Designing a minibinder for the phosphocarrier protein HPr

The target is HPr from Brockia lithotrophica: MRMAEVTLERCLGLEDLVALVDLAESFSSEIYLHKGGVHVNVKSLLGLACVPLRRGERFTLVLHGTDEEEALGKLVRFFSASGSSCREG

The starting binder is: MSLFSKAQLAMIKSLAFEIIKSLIKKGVPDAEPLLPEFDKFMKKLDKAQYQIITNKKGDKKEIKKYKKYEKEIDKIFRKIVKLYLKKQA

In silico complex, binder last:
């Protein structure tokens, strides 16, 4: 099991959430996002759509699986990547 | 295991409904049957959740149903969001 604090360094629009889910699904590991006591399955677009993720906010990723280290690395890069789209609130 | 809250389910329905209505208005022919299909699985999810909350003995079977319906709803939601993003481009 791997846990890491991540700071969102960019805005995430609907397109980015779809890309995040697709990335997360490429790994066999279970992947959860913890923010403010809420636990969200990162492989669920429904779950992600219900969590406000704004630039500068911190959250915890919790990963469990055989590829958890690779998944963490790529997800951290995803949350740090430059992005041009922001969702209205 | 976490269940969607009542507020989260309402937000999901409202968002999906607005997206599907937008697609229908724009003349996307594949969007119209998605609304009743989405609503069907949302009703099934709500029913399974009620049984999980009220019936301890049936939890494992109802949890399996809940997860199945959640996956089906997520598939439909991804489809409508991808169609929506394609039409925005």
């Amino acid at each position: 099991m791997r846990m890491a604090e991540v700071t969102l360094e960019r805005c995430l629009g609907l397109e980015d959430l779809v890309a995040l889910v697709d990335l997360a699904e490429s790994f066999s590991s279970e992947i959860y996002l913890h923010k403010g006591g809420v636990h969200v399955n990162v492989k669920s677009l429904l779950g992600l759509a219900c969590v406000p993720l704004r630039r500068g906010e911190r959250f915890t990723l919790v990963l469990h699986g055989t590829d958890e280290e690779e998944a963490l690395g790529k997800l951290v890069r995803f949350f740090s990547a430059s992005g041009s789209s922001c969702r209205e609130g | 295991m976490s269940l969607f809250s009542k507020a989260q389910l309402a937000m999901i329905k409202s968002l999906a409904f607005e997206i599907i209505k937008s697609l229908i208005k724009k003349g996307v022919p594949d969007a119209e049957p998605l609304l009743p299909e989405f609503d069907k699985f949302m009703k099934k999810l709500d029913k399974a959740q009620y049984q999980i909350i009220t019936n301890k003995k049936g939890d494992k079977k109802e949890i399996k149903k809940y997860k199945k319906y959640e996956k089906e709803i997520d598939k439909i939601f991804r489809k409508i969001v991808k169609l929506y993003l394609k039409k925005q481009a």

All structures and binding effects described here come from computation, and none has been measured.

Problem: I need a binder at least as good as the starting design, our first incumbent. With tyrosine in place of its Phe77 and leucine in place of Val81, does it clear that bar?

Solution: No, it is predicted to fall far short. In the binder's third helix, Phe77 rests against target Leu45, Leu46 and Ala49, and Val81 against target Leu14 and Leu45. The variant has no reliable docked position. An added hydroxyl or extra bulk may fit this greasy patch poorly.

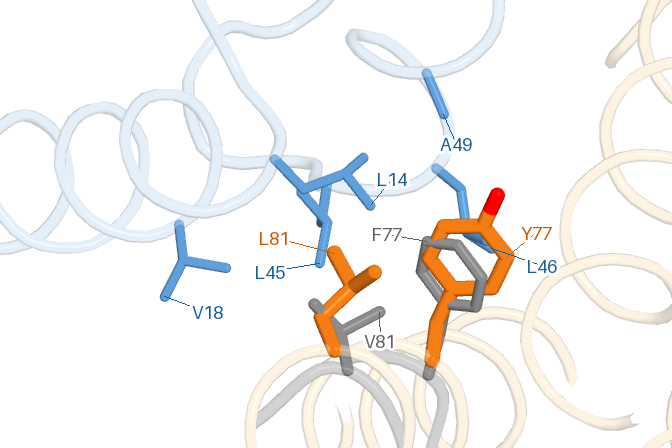
Tyrosine in place of Phe77 and leucine in place of Val81 near target Leu14, Leu45 and Leu46, with old side chains gray, new ones orange and target residues blue. Throughout, dashed lines are the polar contacts of just the one model drawn; some don't hold up in repeat predictions, and the text doesn't count them.

Problem: True or false: arginine in place of Glu70, with glycine in place of Asp74, strengthens predicted binding.

Solution: False; it gets weaker. Position 70 only grazes the target either way, but Asp74, in the third helix, hydrogen-bonds to the backbone of target Leu45 and Leu46. Glycine loses those bonds, the likelier cause of the decline.

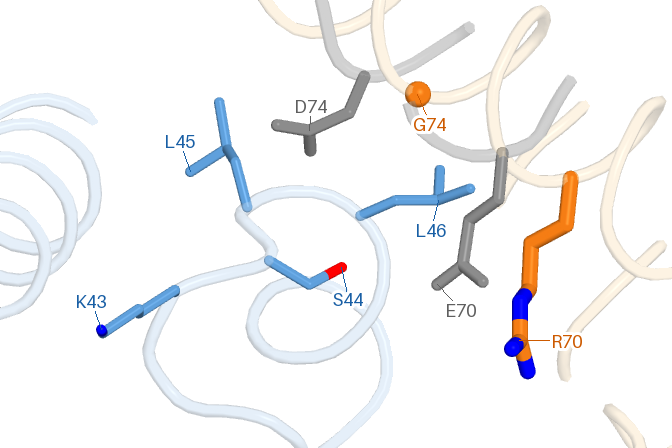
Arginine in place of Glu70 and glycine in place of Asp74, by target Ser44, Leu45 and Leu46.

Problem: With tryptophan in place of both Phe4 and Met11, and valine in place of Phe77, is the binder expected to attach better?

Solution: No, much less well, and no credible complex emerges. Phe4, in the opening loop, lies against target Leu46 and Gly47, and Met11, in the first helix, against target Cys50. The tryptophans could crowd this surface, while valine could leave a gap.

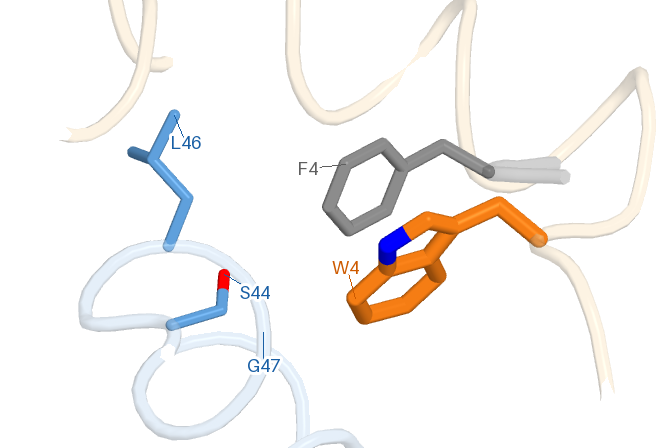
Tryptophan in place of Phe4, near target Ser44, Leu46 and Gly47.

Problem: If I introduce glutamate in place of Phe4, leucine in place of Phe77 and phenylalanine in place of Leu85, does predicted binding go down?

Solution: Yes, sharply. The binder shifts, and Glu4 forms a salt bridge with target Arg54. Leu77 keeps only target Leu45, Phe85 in the third helix loses target Leu14, and binder Ile12 leaves target Leu46 and Cys50. The new charge pair apparently cannot repay the lost nonpolar packing.

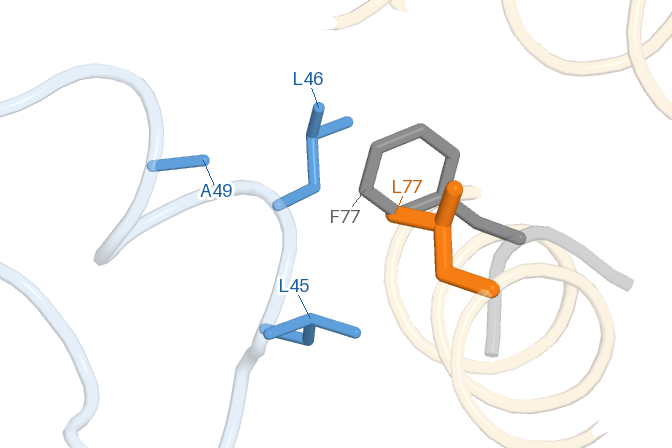
Leucine in place of Phe77, by target Leu45, Leu46 and Ala49.

Problem: True or false: a variant with aspartate in place of Tyr50, lysine in place of Arg78 and valine in place of Leu85 would outperform the incumbent.

Solution: False, their predicted binding is about equal, and the incumbent stays. Binder position 50, in the second helix, makes no lasting contact. In the third, Lys78 trades a backbone hydrogen bond with target Lys43 for a salt bridge to target Asp22, while Val85 loses target Leu14. Gains and losses may cancel.

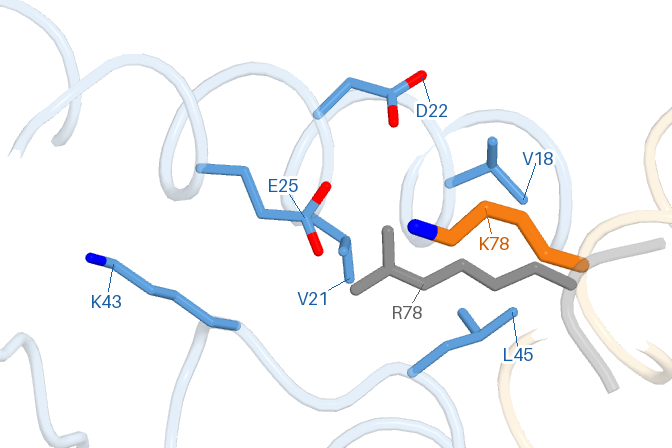
Lysine in place of Arg78, near target Asp22, Glu25 and Lys43.

Problem: Does a binder with phenylalanine in place of Asp74 and methionine in place of Leu85 at least match the incumbent?

Solution: No, its predicted binding is far poorer, with no dependable placement on the target. A phenyl ring cannot accept the backbone hydrogen bonds that aspartate does, which probably matters, although methionine may contribute too.

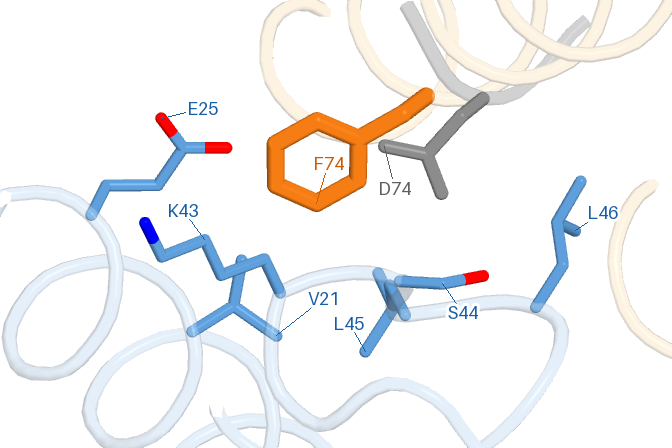
Phenylalanine in place of Asp74, near target Ser44, Leu45 and Leu46.

Problem: True or false: phenylalanine in place of Gln8, with glutamate in place of Arg78, strengthens predicted binding.

Solution: False; it is essentially unchanged, so neither mutation is kept. Glu78 loses the salt bridge to target Glu25. However, the binder repositions, and position 8 in its first helix moves from target Cys50 to Val38 and Val40. That nonpolar contact may compensate.

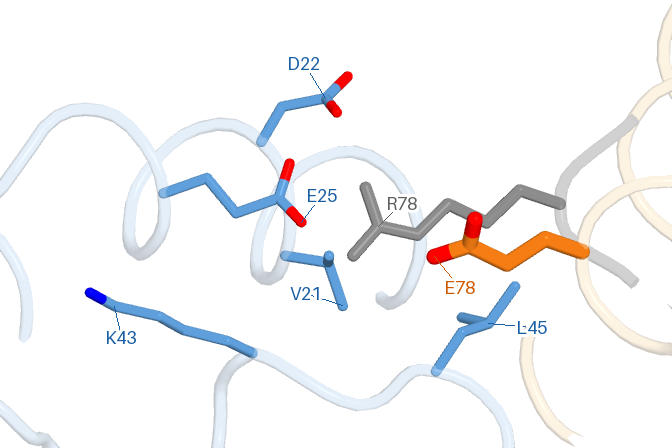
Glutamate in place of Arg78, near target Asp22, Glu25 and Leu45.

Problem: With tyrosine in place of Phe4, serine in place of Gln8 and lysine in place of Arg78, does the modelled binder attach better?

Solution: Yes, and it becomes the incumbent. Tyr4 keeps target Leu46 and Gly47 and adds Cys50, which Ser8 also touches. Lys78 pairs its positive charge with both Asp22 and Glu25 on the target. Either gain could help, but no mutation can be credited alone.

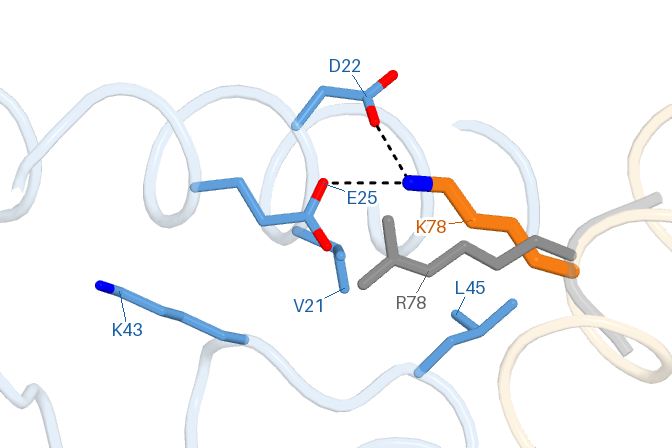
Lysine in place of Arg78, beside target Asp22, Glu25 and Leu45.

Problem: If I introduce methionine in place of both Leu15 and Ile19, does predicted binding go down?

Solution: No, it goes up, and both are carried forward. These first-helix methionines merely brush target Leu14, much as Ile19 did, and binder Ser2 loses a hydrogen bond to the backbone of target His39. The contacts do not explain the gain.

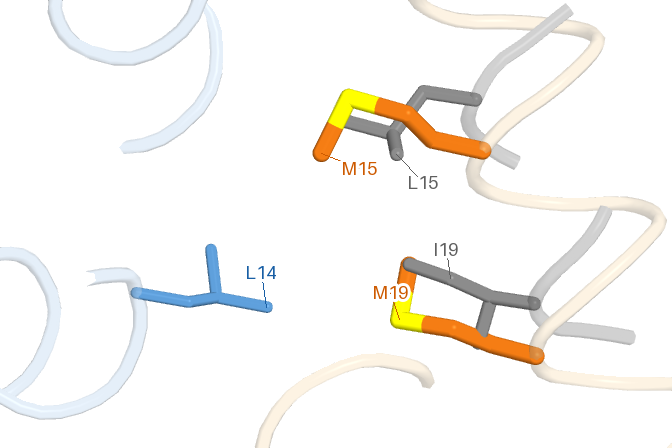
Methionine in place of Leu15 and Ile19, near target Leu14.

Problem: True or false: a variant with alanine in place of Ile12 and lysine in place of Phe77 would outperform the incumbent.

Solution: False, it is predicted to underperform badly and finds no convincing fit. Ile12, in the first helix, and Phe77 both cover target Leu46 and Ala49. Shrinking one and charging the other probably undermines the hydrophobic center of the interface.

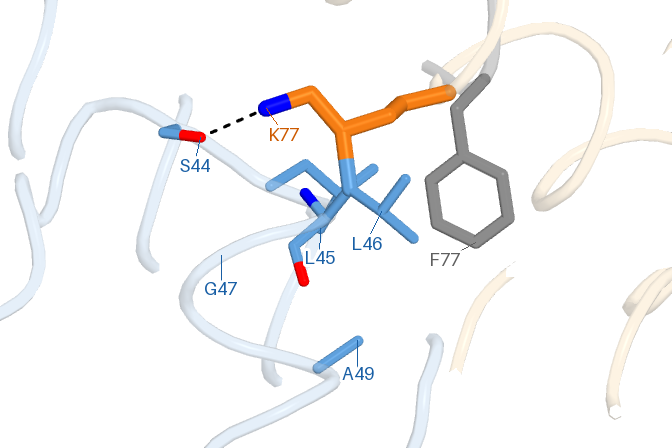
Lysine in place of Phe77, by target Leu45, Leu46 and Ala49.

Problem: I want something at least as good as the incumbent. Does glutamine in place of Ser5, with arginine in place of Lys82, deliver?

Solution: Yes, it surpasses it in the prediction and takes over. Loop position 5 has no persistent contact either way. In the third helix, Lys82 touches target Val18 and pairs with Asp22, whereas the longer arginine bridges to both Asp22 and Glu25, the likely benefit. Binder Lys78 also gains a hydrogen bond to the backbone of target Lys43.

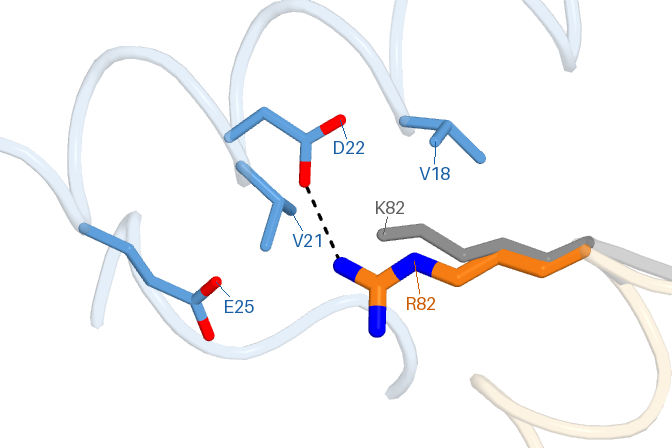
Arginine in place of Lys82, near target Val18, Asp22 and Glu25.

Problem: True or false: leucine in place of Met11, with methionine in place of Ile73, strengthens predicted binding.

Solution: False; it gets much weaker. Met73, in the third helix, still meets target Leu46, but Leu11 loses a light touch on target Ala49 and Cys50. The binder shifts and its Tyr4 leaves target Leu46, Gly47 and Cys50, a loss that new contacts elsewhere seem unable to offset.

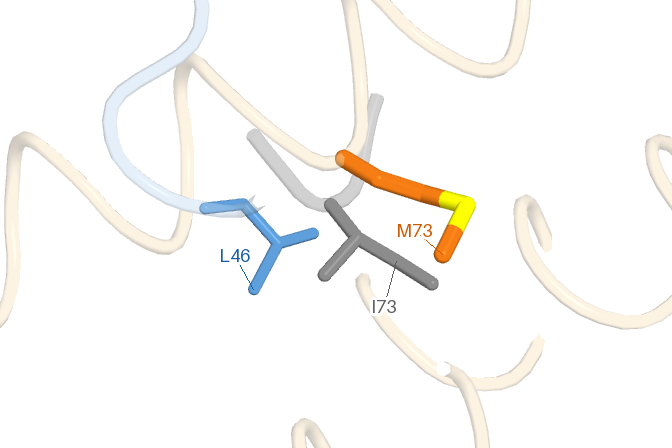
Methionine in place of Ile73, beside target Leu46.

Problem: With leucine back in place of Met15, and methionine in place of Arg82, is the binder expected to attach better?

Solution: No, less well. Leu15 gives up only a faint contact with target Leu14, while uncharged Met82 forfeits the salt bridges to target Asp22 and Glu25. The lost charge is a plausible cause, though Met15 also belonged to an earlier improvement.

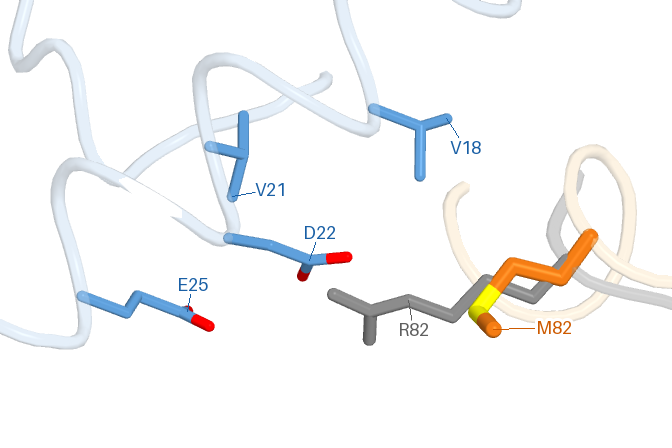
Methionine in place of Arg82, near target Asp22 and Glu25.

Problem: If I introduce methionine in place of Ile12 and tryptophan in place of Asp74, does predicted binding go down?

Solution: Yes, steeply, leaving no trustworthy complex. The incumbent's Asp74 hydrogen-bonds to target Ser44 as well as the Leu45 and Leu46 backbone, a snug polar site that seems ill suited to tryptophan. Met12 may also disturb packing on target Leu46 and Cys50.

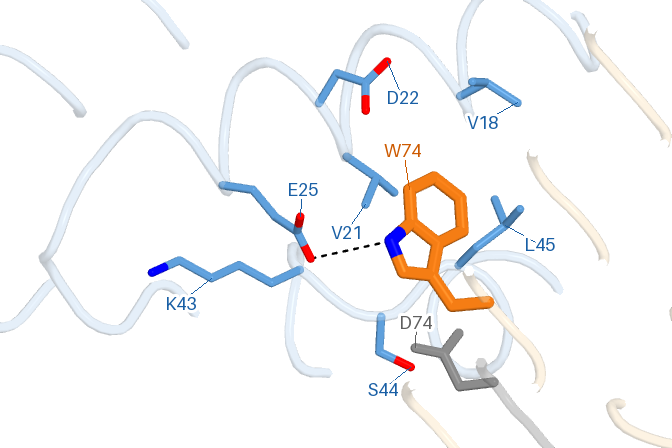
Tryptophan in place of Asp74, near target Ser44 and Leu45.

Problem: True or false: a variant with arginine in place of Lys78, glycine in place of Val81 and tyrosine in place of Arg82 would outperform the incumbent.

Solution: False, it is predicted to do far worse, and its placement is uncertain. Glycine removes the side chain covering target Leu14 and Leu45 and may loosen the helix. Tyrosine cannot replace arginine's salt bridges to target Asp22 and Glu25.

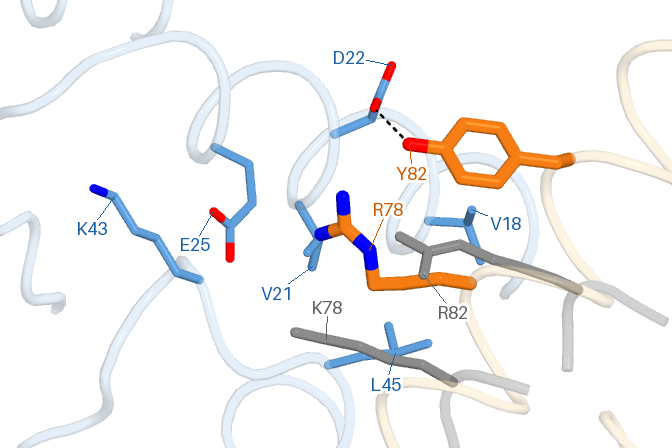
Arginine in place of Lys78 and tyrosine in place of Arg82, near target Asp22 and Glu25.

Problem: Does a binder with phenylalanine in place of Tyr4, proline in place of Lys78 and serine in place of Leu85 at least equal the incumbent?

Solution: No, it falls far short in the prediction. The binder shifts, carrying position 4 over to target Pro52. Pro78 loses the salt bridge to target Glu25 and may distort its helix. Ser85 hydrogen-bonds to target Glu15 but gives up Leu14 and Val18.

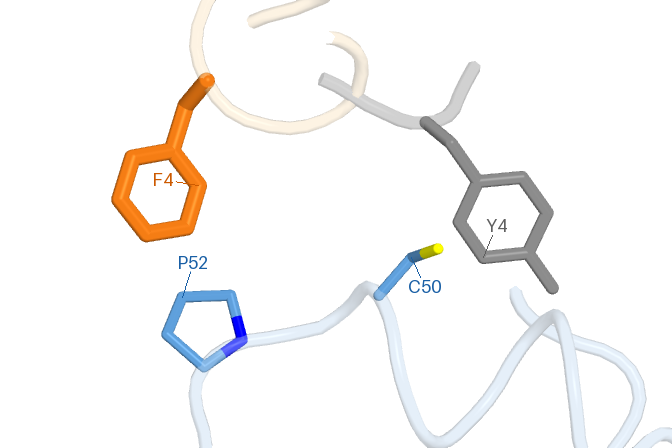
Phenylalanine in place of Tyr4 near target Cys50 and Pro52, with the old binder laid onto the new pose.

Problem: True or false: arginine in place of Lys78, with threonine in place of Leu85, strengthens predicted binding.

Solution: False; it weakens greatly. Arg78 keeps target Glu25 and Leu45 but loses the bond to Lys43, and binder Arg82 loses target Glu25, perhaps because two arginines crowd each other. Smaller, polar Thr85 keeps target Glu15 but no longer covers Leu14 or Val18. Either mutation could be responsible.

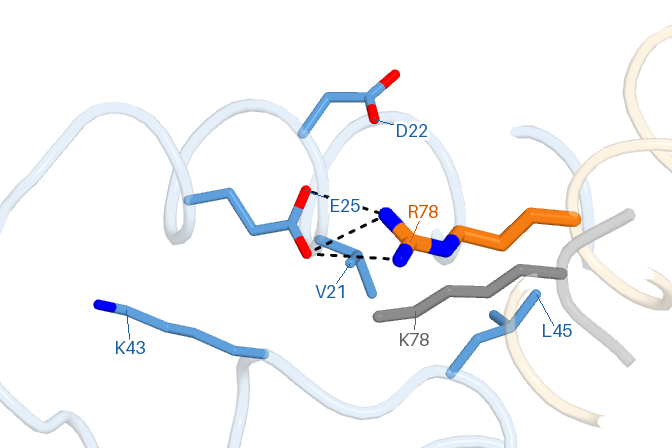
Arginine in place of Lys78, near target Glu25, Lys43 and Leu45.

Problem: With threonine in place of Ser2 and leucine in place of Met11, does the modelled binder attach better?

Solution: No, far less well. Loop residue Ser2 only skims target Gly37, Val38 and His39, and neither new side chain holds a contact. Binder Tyr4 slips from target Leu46 and Gly47 toward Pro52. Both variants carrying Leu11 displace Tyr4, suggesting that Met11 helps position it indirectly.

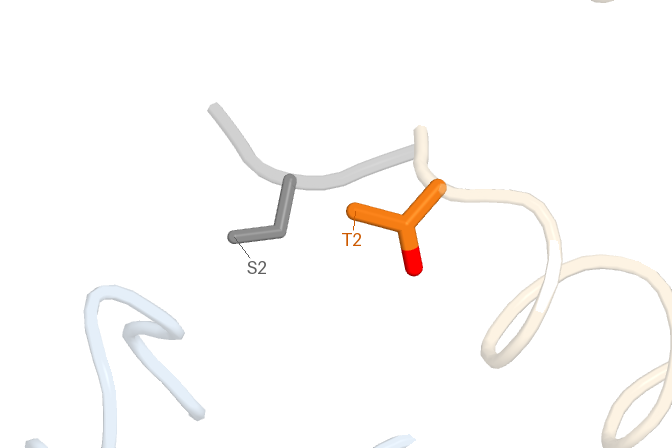
Threonine in place of Ser2, with the old binder laid onto the new pose and no target residue close enough to draw.

Problem: If I introduce threonine in place of Asp74 and leucine in place of both Phe77 and Lys78, does predicted binding go down?

Solution: Yes, a great deal. Thr74 keeps the backbone hydrogen bond to target Leu45 but loses the bonds to Ser44 and Leu46. Leu77 retains both of those leucines, while Leu78 swaps its polar contacts for target Val18 and Val21. The binder shifts and its Tyr4 loses its hold, so added grease seems a poor substitute for the polar anchors.

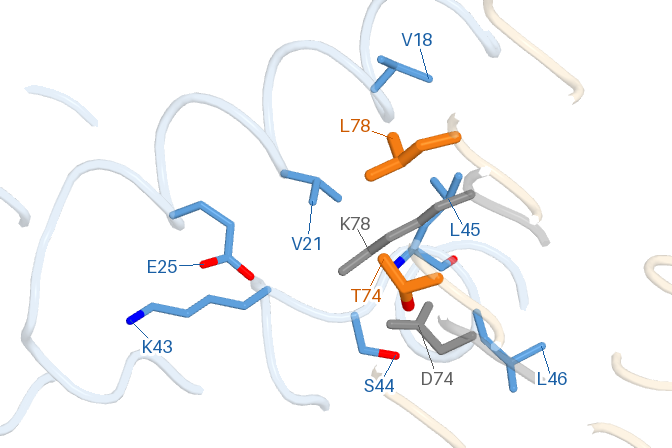
Threonine in place of Asp74 and leucine in place of Lys78, near target Val21, Glu25, Ser44 and Leu45.

The best design is the incumbent from the eleventh round, which carries Tyr4, Gln5, Ser8, Met15, Met19, Lys78 and Arg82. It has a confidently modelled interface and is predicted to bind far better than the start.

Its sequence is: MSLYQKASLAMIKSMAFEMIKSLIKKGVPDAEPLLPEFDKFMKKLDKAQYQIITNKKGDKKEIKKYKKYEKEIDKIFKKIVRLYLKKQA

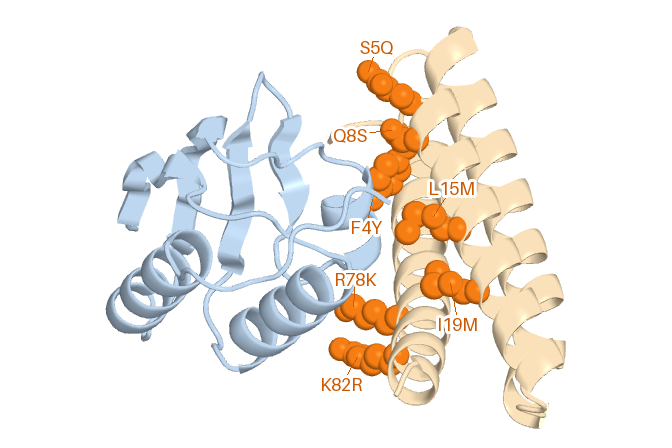
The whole final complex, with the target pale blue, the binder pale orange and side chains that differ from the start as orange spheres.

The predictions favor a binder that covers this target's nonpolar patch with closely fitted side chains. Binder Ile12, Ile73 and Phe77 gather around target Leu46, Tyr4 spans target Leu46, Gly47 and Cys50, and Ser8 also touches that cysteine. Further along, binder Val81 covers target Leu14 and Leu45, and Leu85 covers target Leu14, Glu15 and Val18.

They also favor polar anchors beside that patch: aspartate at binder position 74 for target Ser44 and the Leu45 and Leu46 backbone, and lysine at 78 with arginine at 82 for the acidic surface at target Asp22 and Glu25. Methionines at binder positions 11, 15 and 19 appear worth keeping despite their slight contacts.

Every variant that replaces Asp74 or Phe77 fares worse in the predictions, as do those with a small polar residue at 85, an uncharged one at 82 or leucine at 11. These mutations always come with others, so the case for avoiding each is an inference, strongest where the pattern repeats.